Researcher: The target is elongation factor Tu from Eubacteriales, possibly a single domain of it, and the binder is a nanobody.

Target sequence: MSCLNKSDSQSQDKSSIYTVYIRDIFVIRNVGCIAAGVVEGADIRVGDDVDIIDAKGNRLQSKVMKIENPVEGSINIAPAGYAVGILLANINVGQLHSGDIITNEKK

Starting design: EVQLVESGGGVVQPGRSLRLSCAASGFTLSDYIMHWVRQAPGKGLEWIGNIFKSGSTLYNPSLKSLVTISRDDSTNTLYLQMNSLRAEDTAIYYCARGSRGTLSLHIGDFESWGKGTLVTVSS

Computed backbone of the complex, before any changes:
């Protein structure tokens, strides 16, 4: 059995990559930290593992727990072009800043 | 008593600009995420954008180059600037106060709405 290894995970298809530039961040009591922005590139999905990249290039790992769009409400998949609020797992509001980027692009 | 009163609508020619106002009373605008929404004749609600408590804005991408949302905290007034108006921008325009309950972005969860102001773009 041939070993397909880390090279496949490092050779990520660009058509599957999304970015969300964080426009603002807020906390809803008993819910958590929400980052708001517009989806660019590919679809973002509830359950995705993501990185948040700051202005210096530092990466913080998180997971997409919930997505809300102003018109459709709570959705499991947000296509490119959607304005969204994203509930991020295990993130405190002080860890994020406007201009940070949410992405599934691997390091 | 929470109230939102839009004004500044009217008949304008295509290509012109218009600024709408939303006077708020009974609460401080900067304590809430505030939204602009419009409804064209025979259509559903269309979200235009919002202004966050911080003053940062987020827009419907289809409208982002045509609109600017701002807030004057000294007068507790929300504004919508619209440029290069087209006939398809004819609509009733509403301001609305976001909910505290969910992610605070969904139209269906907005807590308070103004009465709306009619903008007609006609040559």
């Amino acid at each position: 059995m041939s070993c397909l290894n880390k090279s496949d995970s490092q050779s990520q298809d660009k058509s599957s990559i999304y970015t969300v530039y964080i426009r603002d961040i807020f906390v809803i009591r008993n819910v958590g930290c929400i980052a708001a922005g517009v989806v660019e590139g590919a679809d973002i999905r509830v359950g995705d593992d993501v990185d948040i990249i700051d202005a210096k290039g530092n990466r913080l790992q998180s997971k997409v727990m919930k997505i809300e769009n102003p018109v459709e409400g709570s959705i499991n998949i947000a296509p490119a072009g959607y304005a969204v609020g994203i509930l991020l797992a295990n993130i405190n509001v002080g860890q994020l800043h406007s201009g940070d980027i949410i992405t599934n692009e691997k390091k | 008593e929470v109230q939102l009163v839009e004004s500044g609508g009217g008949v304008v020619q295509p290509g012109r600009s218009l600024r709408l106002s939303c006077a708020a009373s009974g609460f401080t605008l900067s304590d809430y995420i505030m939204h602009w929404v419009r409804q064209a004749p025979g259509k559903g609600l269309e979200w235009i954008g919002n202004i966050f408590k911080s003053g940062s804005t987020l827009y419907n991408p289809s409208l982002k180059s045509l609109v600017t949302i701002s807030r004057d905290d000294s007068t507790n007034t929300l504004y919508l600037q619209m440029n290069s108006l087209r006939a398809e921008d004819t609509a009733i325009y509403y301001c609305a106060r976001g909910s505290r309950g969910t992610l605070s972005l969904h139209i269906g969860d907005f807590e308070s709405w103004g009465k709306g102001t009619l903008v007609t773009v006609s040559s």

How does this design sit?

Modeller: Every structure and binding effect here is computed, with nothing measured at the bench. Numbering runs sequentially along each chain, not by an antibody scheme.

In the binder's CDR2 loop, Phe52 lies against target Asp24, Phe26 and Ala36, while Ser54 and Thr57 hydrogen-bond to target Asp24 and Arg23, respectively. CDR1 Ile33 also meets target Phe26. Framework Trp47 covers target Pro70 and Ala83, and framework Pro61 meets target Val38. CDR3 follows the target from the strand residue Glu68 into the adjoining loop.

Researcher: What does p.Phe52Arg/p.Leu103Ala do?

Modeller: Phe52 occupies the patch around target Phe26, and CDR3 Leu103 rests on target Ile34, Lys66, Glu68 and Gly85. The pair is predicted to weaken binding greatly. No reliable pose emerges. Adding charge at one largely nonpolar contact and shrinking another could both be costly.

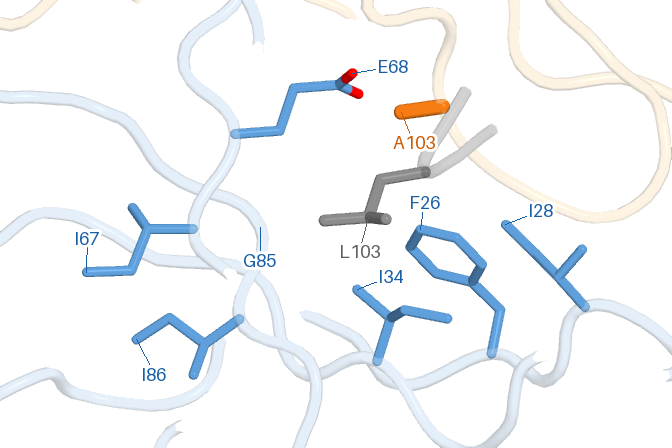
Swap p.Leu103Ala laid onto the earlier pose near target Ile34 and Glu68, with the old side chain gray, the new one orange and target residues blue. The close-ups each come from a single predicted structure, whose polar contacts are dashed; only those that persist from model to model count as bonds in the text.

Researcher: And p.Lys53Ile?

Modeller: Lys53, in CDR2, has no lasting contact with the target. Predicted binding is essentially unchanged, so the start remains the running best. Isoleucine finds no steady partner either, which probably explains the indifference.

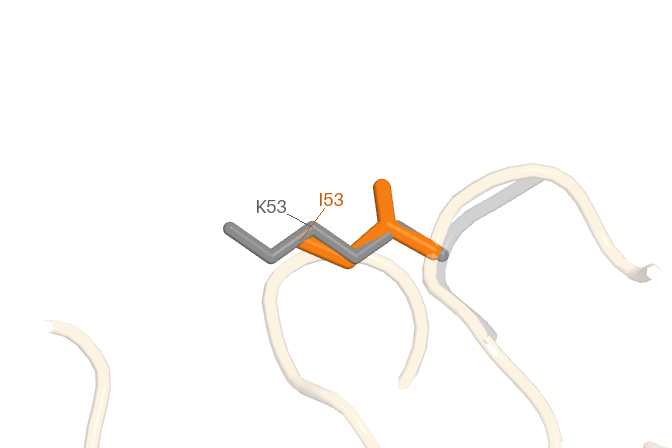
Swap p.Lys53Ile, with no target residue near enough to draw.

Researcher: What about p.Ser56Lys/p.Leu58Asn, in the same loop?

Modeller: Ser56 sits against target Asp24, and Leu58 covers target Gly37 and Ala83. This variant is predicted to destabilize the complex severely, and its placement is uncertain. Polar asparagine may suit that nonpolar surface poorly, or lysine may be too long.

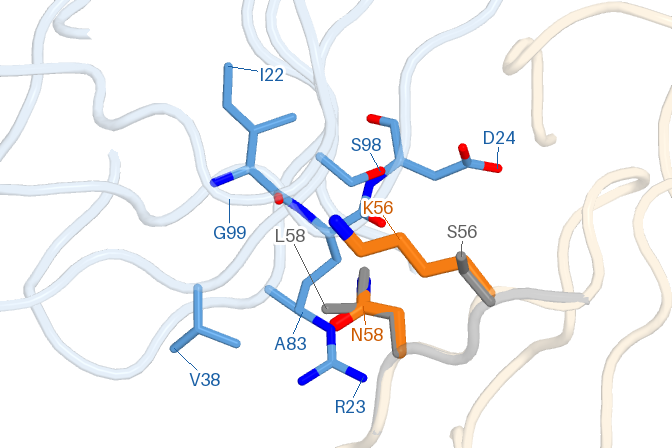
Swaps p.Ser56Lys/p.Leu58Asn laid onto the earlier pose, near target Arg23, Asp24 and Ala83.

Researcher: How does p.Ser56Thr/p.Thr102Tyr fare?

Modeller: Ser56 adjoins target Asp24, while CDR3 Thr102 grazes target Ile28 and Glu68. Together the swaps are predicted to weaken binding sharply. Thr56 meets target Arg23 and Asp24, and Tyr102 leans on target Ile28, but binder Pro61 leaves target Val38. The added bulk may shift the nanobody on its site.

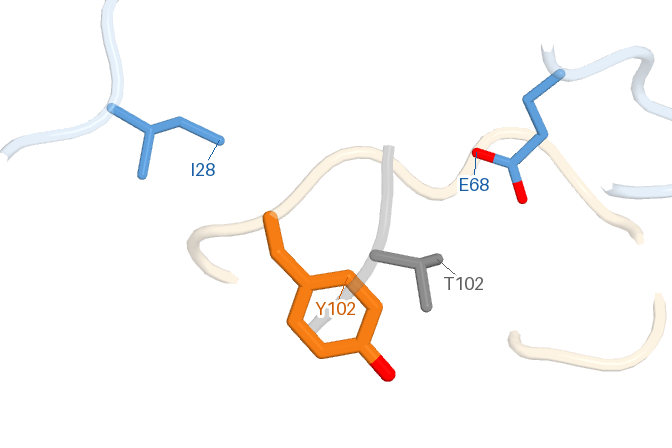
Swap p.Thr102Tyr beside target Ile28 and Glu68.

Researcher: What happens with p.His106Gln?

Modeller: His106, in CDR3, lies against target Glu68 and Gly73 and hydrogen-bonds to the backbone of target Val71. This swap alone is predicted to destabilize the complex greatly, leaving no dependable pose. Glutamine can also hydrogen-bond, so the ring's shape may matter.

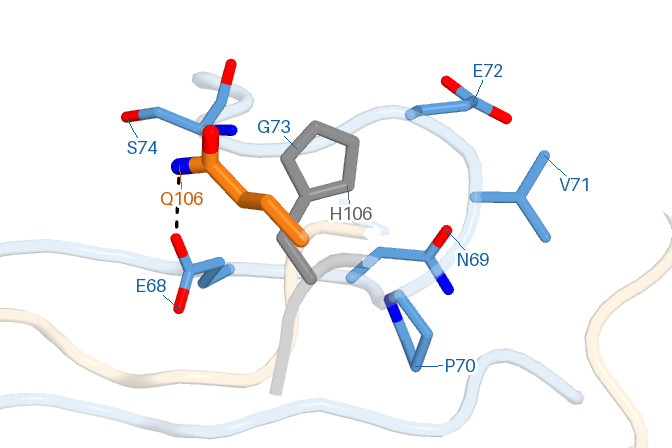
Swap p.His106Gln beside target Glu68, Val71 and Gly73.

Researcher: And p.Phe52Leu/p.Ser54Ala?

Modeller: Phe52 contacts target Asp24, Phe26 and Ala36, and Ser54 hydrogen-bonds to that same aspartate. Binding is predicted to weaken a great deal. The new contacts are unclear, but losing either the aromatic ring or the hydroxyl could be responsible.

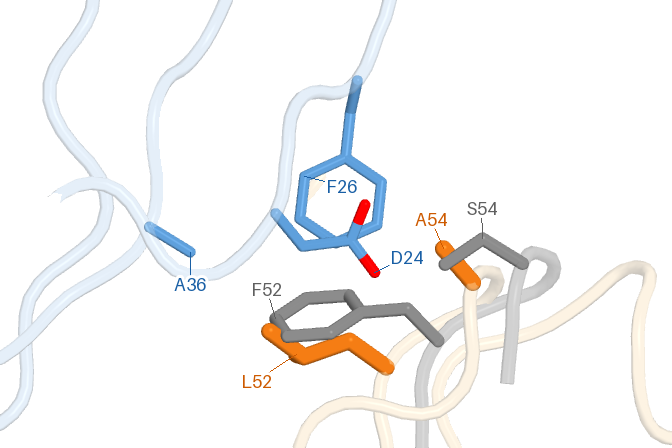
Swaps p.Phe52Leu/p.Ser54Ala with target Asp24, Phe26 and Ala36.

Researcher: What of p.Gly101Tyr/p.Leu103Phe, both in CDR3?

Modeller: Gly101 skims target Ile28, and Leu103 sits among target Ile34, Lys66, Glu68 and Gly85. The variant is predicted to weaken binding. Tyr101 still only skims target Ile28, while Phe103 gains that residue but loses target Lys66 and Gly85. The ring may fit leucine's site poorly, though the tyrosine could also contribute.

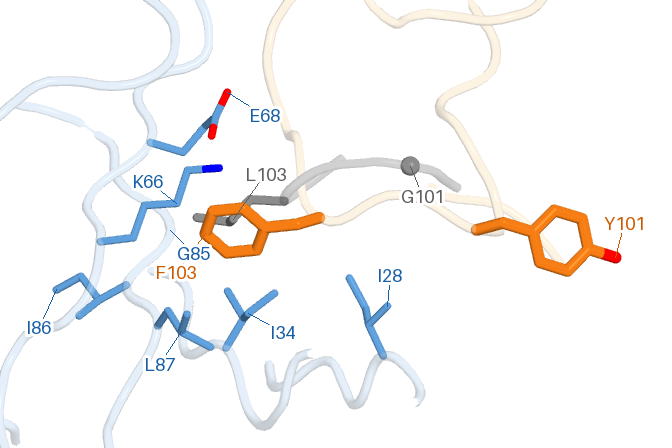
Swaps p.Gly101Tyr/p.Leu103Phe with target Ile28, Ile34, Lys66 and Glu68.

Researcher: How about p.Lys53Ile/p.Ser104Gly?

Modeller: Lys53 has no steady partner, and CDR3 Ser104 brushes target Ile28 and Glu68. The pair is predicted to strengthen binding, and both swaps carry forward into the running best. Ile53 stays off the interface, and Gly104 brushes only target Glu68, so the contacts don't explain the gain. Since p.Lys53Ile alone is neutral, glycine is the likelier cause, perhaps by easing a backbone turn.

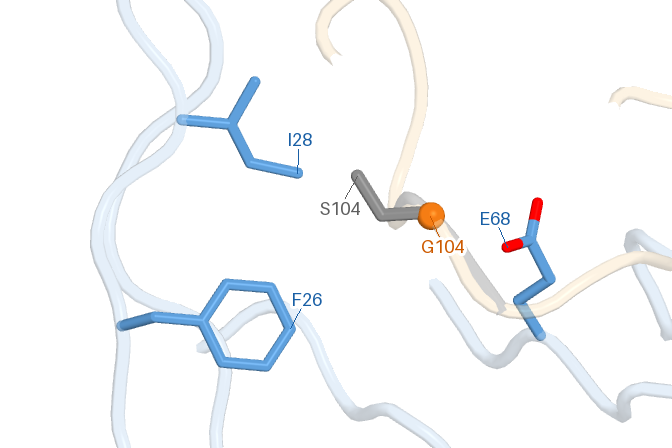
Swap p.Ser104Gly near target Phe26, Ile28 and Glu68.

Researcher: On that background, what does p.Ser54His do?

Modeller: It replaces the serine that hydrogen-bonds to target Asp24, and is predicted to destabilize the complex severely. His54 makes only glancing contact with target Asp24 and Ile25. Binder Pro61 also loses target Val38, and binder Leu105 its backbone hydrogen bond to target Glu68. A small hydroxyl apparently fits where a ring disturbs the wider interface.

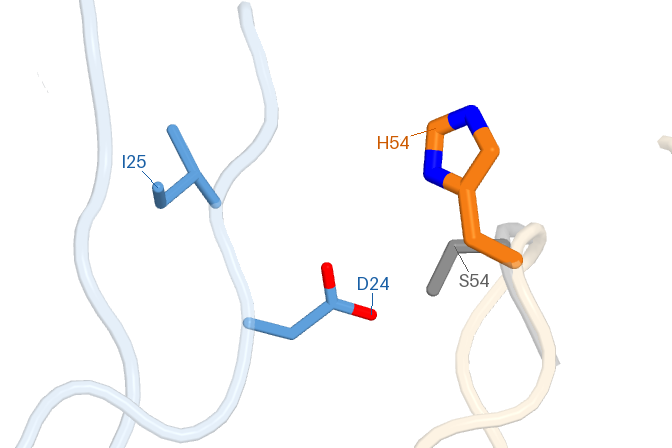
Swap p.Ser54His beside target Asp24 and Ile25.

Researcher: And p.Ser56Tyr/p.Arg100Asn?

Modeller: Ser56 rests against target Asp24, and CDR3 Arg100 just reaches target Ile28. These swaps are predicted to weaken binding greatly. Tyrosine may crowd the CDR2 contact, but without a trustworthy pose that is conjecture.

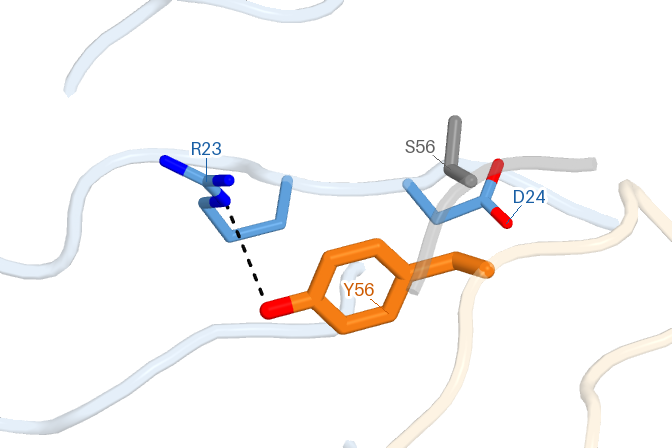
Swap p.Ser56Tyr beside target Arg23 and Asp24.

Researcher: What about p.Ser56Met/p.Leu58Ile?

Modeller: Ser56 meets target Asp24, and Leu58 now spans target Arg23, Gly37 and Ala83. The complex is predicted to be strongly destabilized, with no settled arrangement. Methionine's length or isoleucine's branch next to the backbone could spoil the fit.

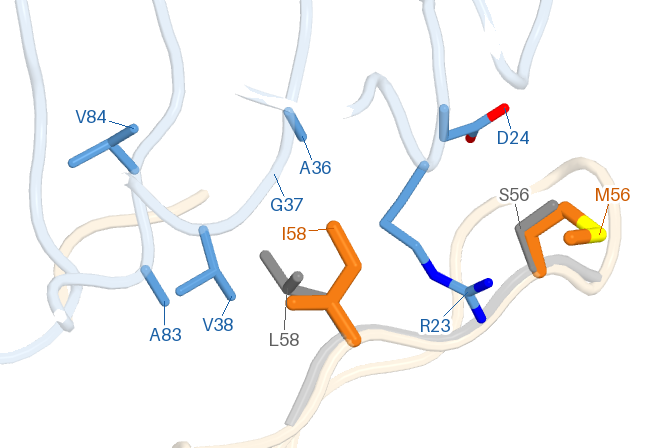
Swaps p.Ser56Met/p.Leu58Ile laid onto the earlier pose, near target Arg23, Asp24, Gly37 and Ala83.

Researcher: How does p.Thr102Gly fare?

Modeller: In the running best, Thr102 only grazes target Ile28. The swap is predicted to strengthen binding greatly and is carried forward. Gly102 itself just brushes target Ile28 and Glu68, but binder Leu103 and Gly104 gain backbone hydrogen bonds to that glutamate. Glycine probably lets the loop turn its backbone toward the target.

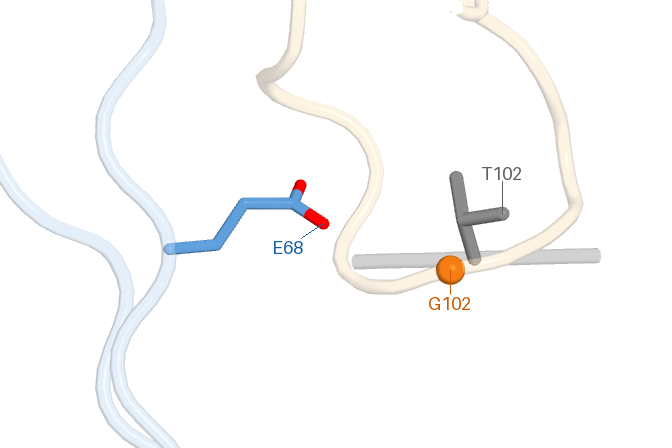
Swap p.Thr102Gly near target Glu68.

Researcher: What comes of p.Phe52Asn/p.Asp109Asn?

Modeller: Phe52 covers target Asp24, Phe26 and Ala36, while CDR3 Asp109 holds a negative charge near target Glu68. The combination is predicted to destabilize the complex badly, and it cannot be placed reliably. Any relief of repulsion seems outweighed, plausibly by the missing aromatic ring.

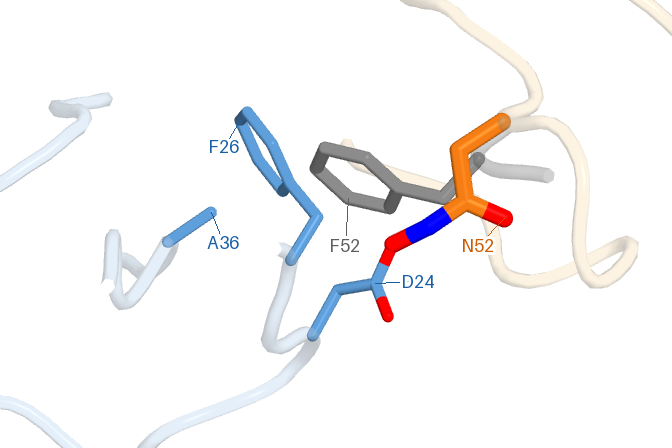
Swap p.Phe52Asn with target Asp24, Phe26 and Ala36.

Researcher: And p.Leu103Lys?

Modeller: Leu103 now nestles among target Ile34, Lys66, Glu68 and Leu87, with a backbone hydrogen bond to the glutamate. Lysine is predicted to weaken binding sharply. It merely skims target Ile28. Binder Gly104 and His106 lose their backbone bonds to target Glu68, and binder Ser56 its hydrogen bond to target Arg23. Despite the nearby acid, this site seems to need a nonpolar anchor.

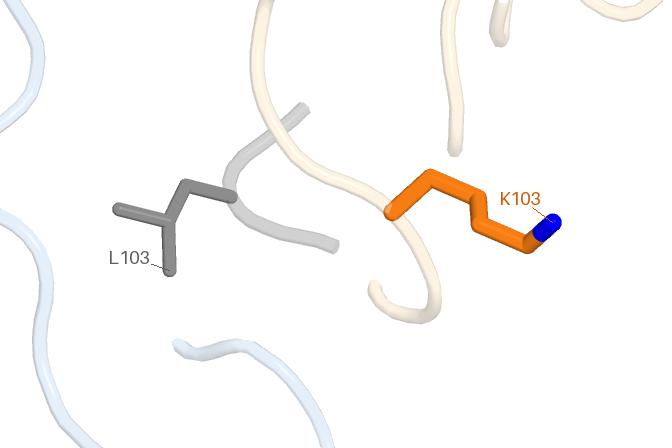
Swap p.Leu103Lys with the old binder laid onto the new pose and no target residue near enough to draw.

Researcher: What does p.Ser56Asp/p.Arg100Glu do?

Modeller: Ser56 touches target Asp24 and hydrogen-bonds to the backbone of target Arg23, while Arg100 grazes target Ile28. The pair is predicted to destabilize the complex greatly. Asp56 bonds to target Ser98 instead and sits against target Asp24, while Glu100 keeps the light contact. Repulsion between the aspartates is a likely contributor.

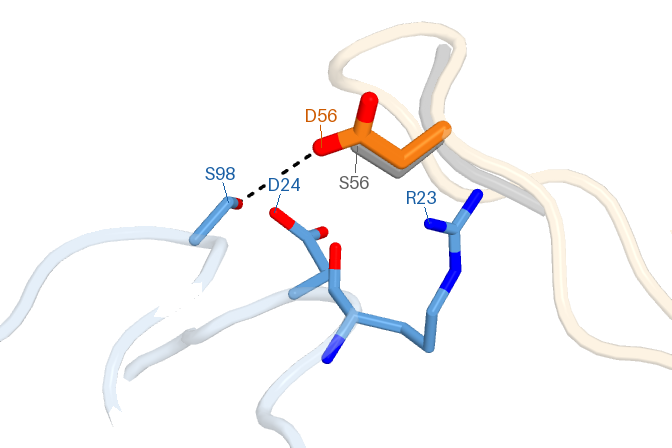
Swap p.Ser56Asp with target Arg23, Asp24 and Ser98.

Researcher: How about p.His106Ile?

Modeller: His106 now lies along target Glu68 and Gly73, with a backbone hydrogen bond to the glutamate and further bonds to the backbone of target Pro70 and Gly73. Binding is predicted to weaken severely. Ile106 keeps the packing but none of those bonds, and binder Gly104 and Leu105 lose theirs to target Glu68. Binder Leu103 trades target Lys66 for target Gly85. Nonpolar bulk alone seems unable to hold the loop in place.

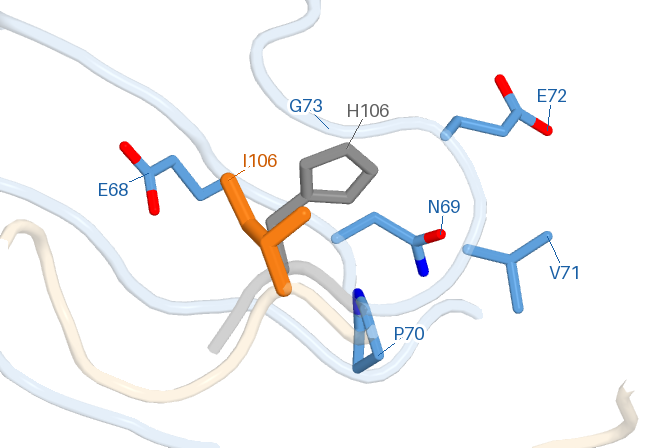
Swap p.His106Ile along target Glu68 to Gly73.

Researcher: And p.His106Phe?

Modeller: It replaces the same histidine, with its contacts to target Glu68, Pro70 and Gly73. This is predicted to weaken binding, though less drastically. Phe106 keeps the backbone bond to target Glu68 and lies against target Glu68, Val71, Glu72 and Gly73, but loses the bonds to the target loop. With the glutamine and isoleucine results, this suggests that both a flat ring and polar atoms matter.

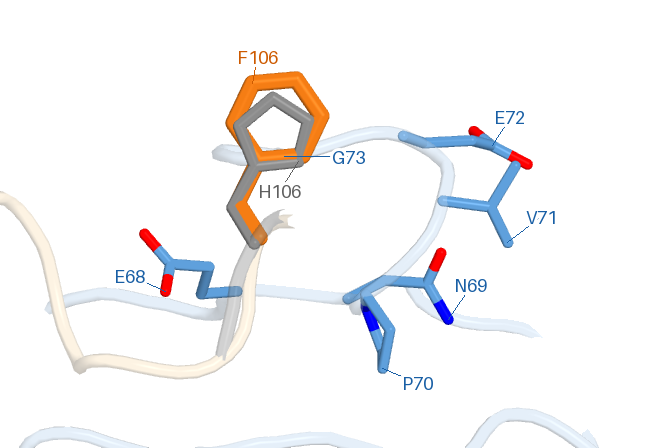
Swap p.His106Phe along target Glu68 to Gly73.

Researcher: What happens with p.Thr57Arg/p.Leu58Val?

Modeller: Thr57 makes a backbone hydrogen bond to target Arg23, and Leu58 spans target Arg23, Gly37 and Ala83. The variant is predicted to destabilize the complex greatly. Arg57 only brushes target Arg23, and Val58 retains just target Ala83. Binder Ser56 and Pro61 come away from target Asp24 and Val38, respectively. Valine may be too short, and the arginines may repel.

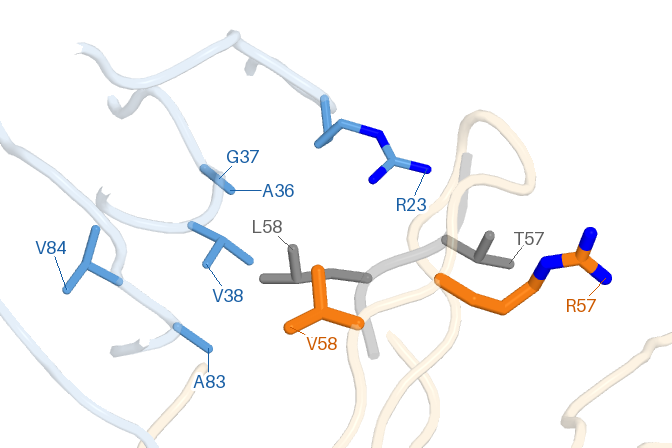
Swaps p.Thr57Arg/p.Leu58Val with target Arg23, Gly37, Val38 and Ala83.

Researcher: And p.Arg100His/p.Glu111Asp?

Modeller: Arg100 grazes target Ile28, and Glu111, also in CDR3, has no lasting target contact. The pair is predicted to stabilize the complex and joins the running best. Contacts at both positions stay as they were. However, binder Leu103 gains target Ile67, and binder His106 settles against target Val71, bonding to its backbone in place of those of target Pro70 and Gly73. The effect looks indirect, and neither swap can be credited alone.

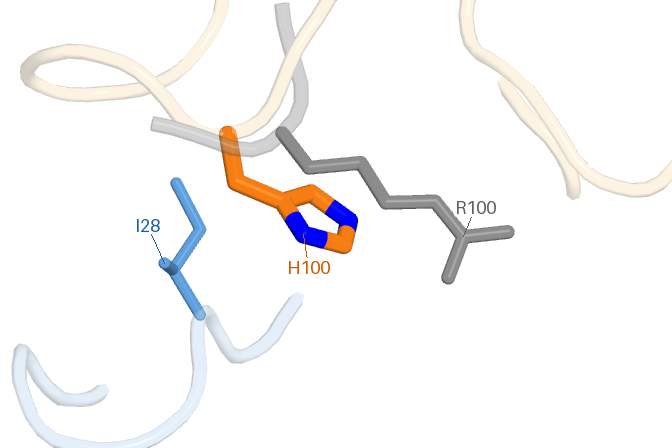
Swap p.Arg100His near target Ile28.

Researcher: Which design ranks highest overall?

Modeller: The one carrying p.Lys53Ile/p.Arg100His/p.Thr102Gly/p.Ser104Gly/p.Glu111Asp. Together these are predicted to strengthen binding greatly over the start, and the interface is modelled with confidence.

Final design: EVQLVESGGGVVQPGRSLRLSCAASGFTLSDYIMHWVRQAPGKGLEWIGNIFISGSTLYNPSLKSLVTISRDDSTNTLYLQMNSLRAEDTAIYYCARGSHGGLGLHIGDFDSWGKGTLVTVSS

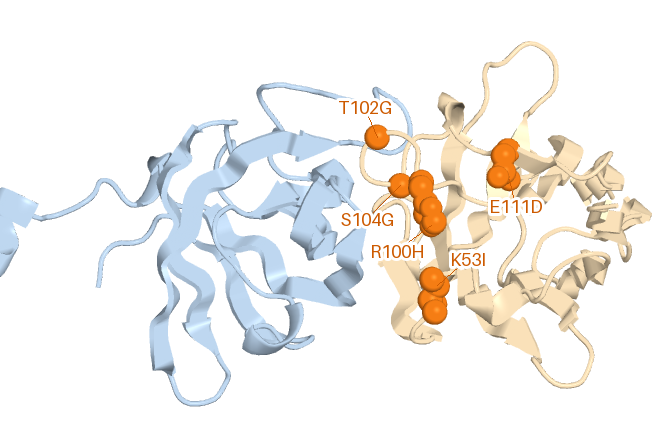
The whole final complex, with the target pale blue, the binder pale orange and side chains that differ from the start as orange spheres.

Researcher: So what does this target want from a binder?

Modeller: In CDR2, the predictions favor aromatic Phe52 against target Phe26, small hydroxyl-bearing Ser54 and Ser56 by target Arg23 and Asp24, and Leu58 reaching across target Gly37 and Ala83. Only Ser54 is changed alone among these, so the other preferences are less certain.

In CDR3, they favor nonpolar Leu103 against target Ile34 and Leu87, and the polar ring of His106 beside the target loop. Glycines at binder positions 102 and 104 appear to help the backbone hydrogen-bond to target Glu68. Binder His100 and Asp111 are favored as a pair.

The predictions argue against charge at binder position 103, bulky or acidic side chains beside target Asp24, and replacing binder Phe52, Leu58 or His106, even with something similar. The predicted gains come from keeping those anchors and adjusting CDR3 residues that scarcely contact the target themselves.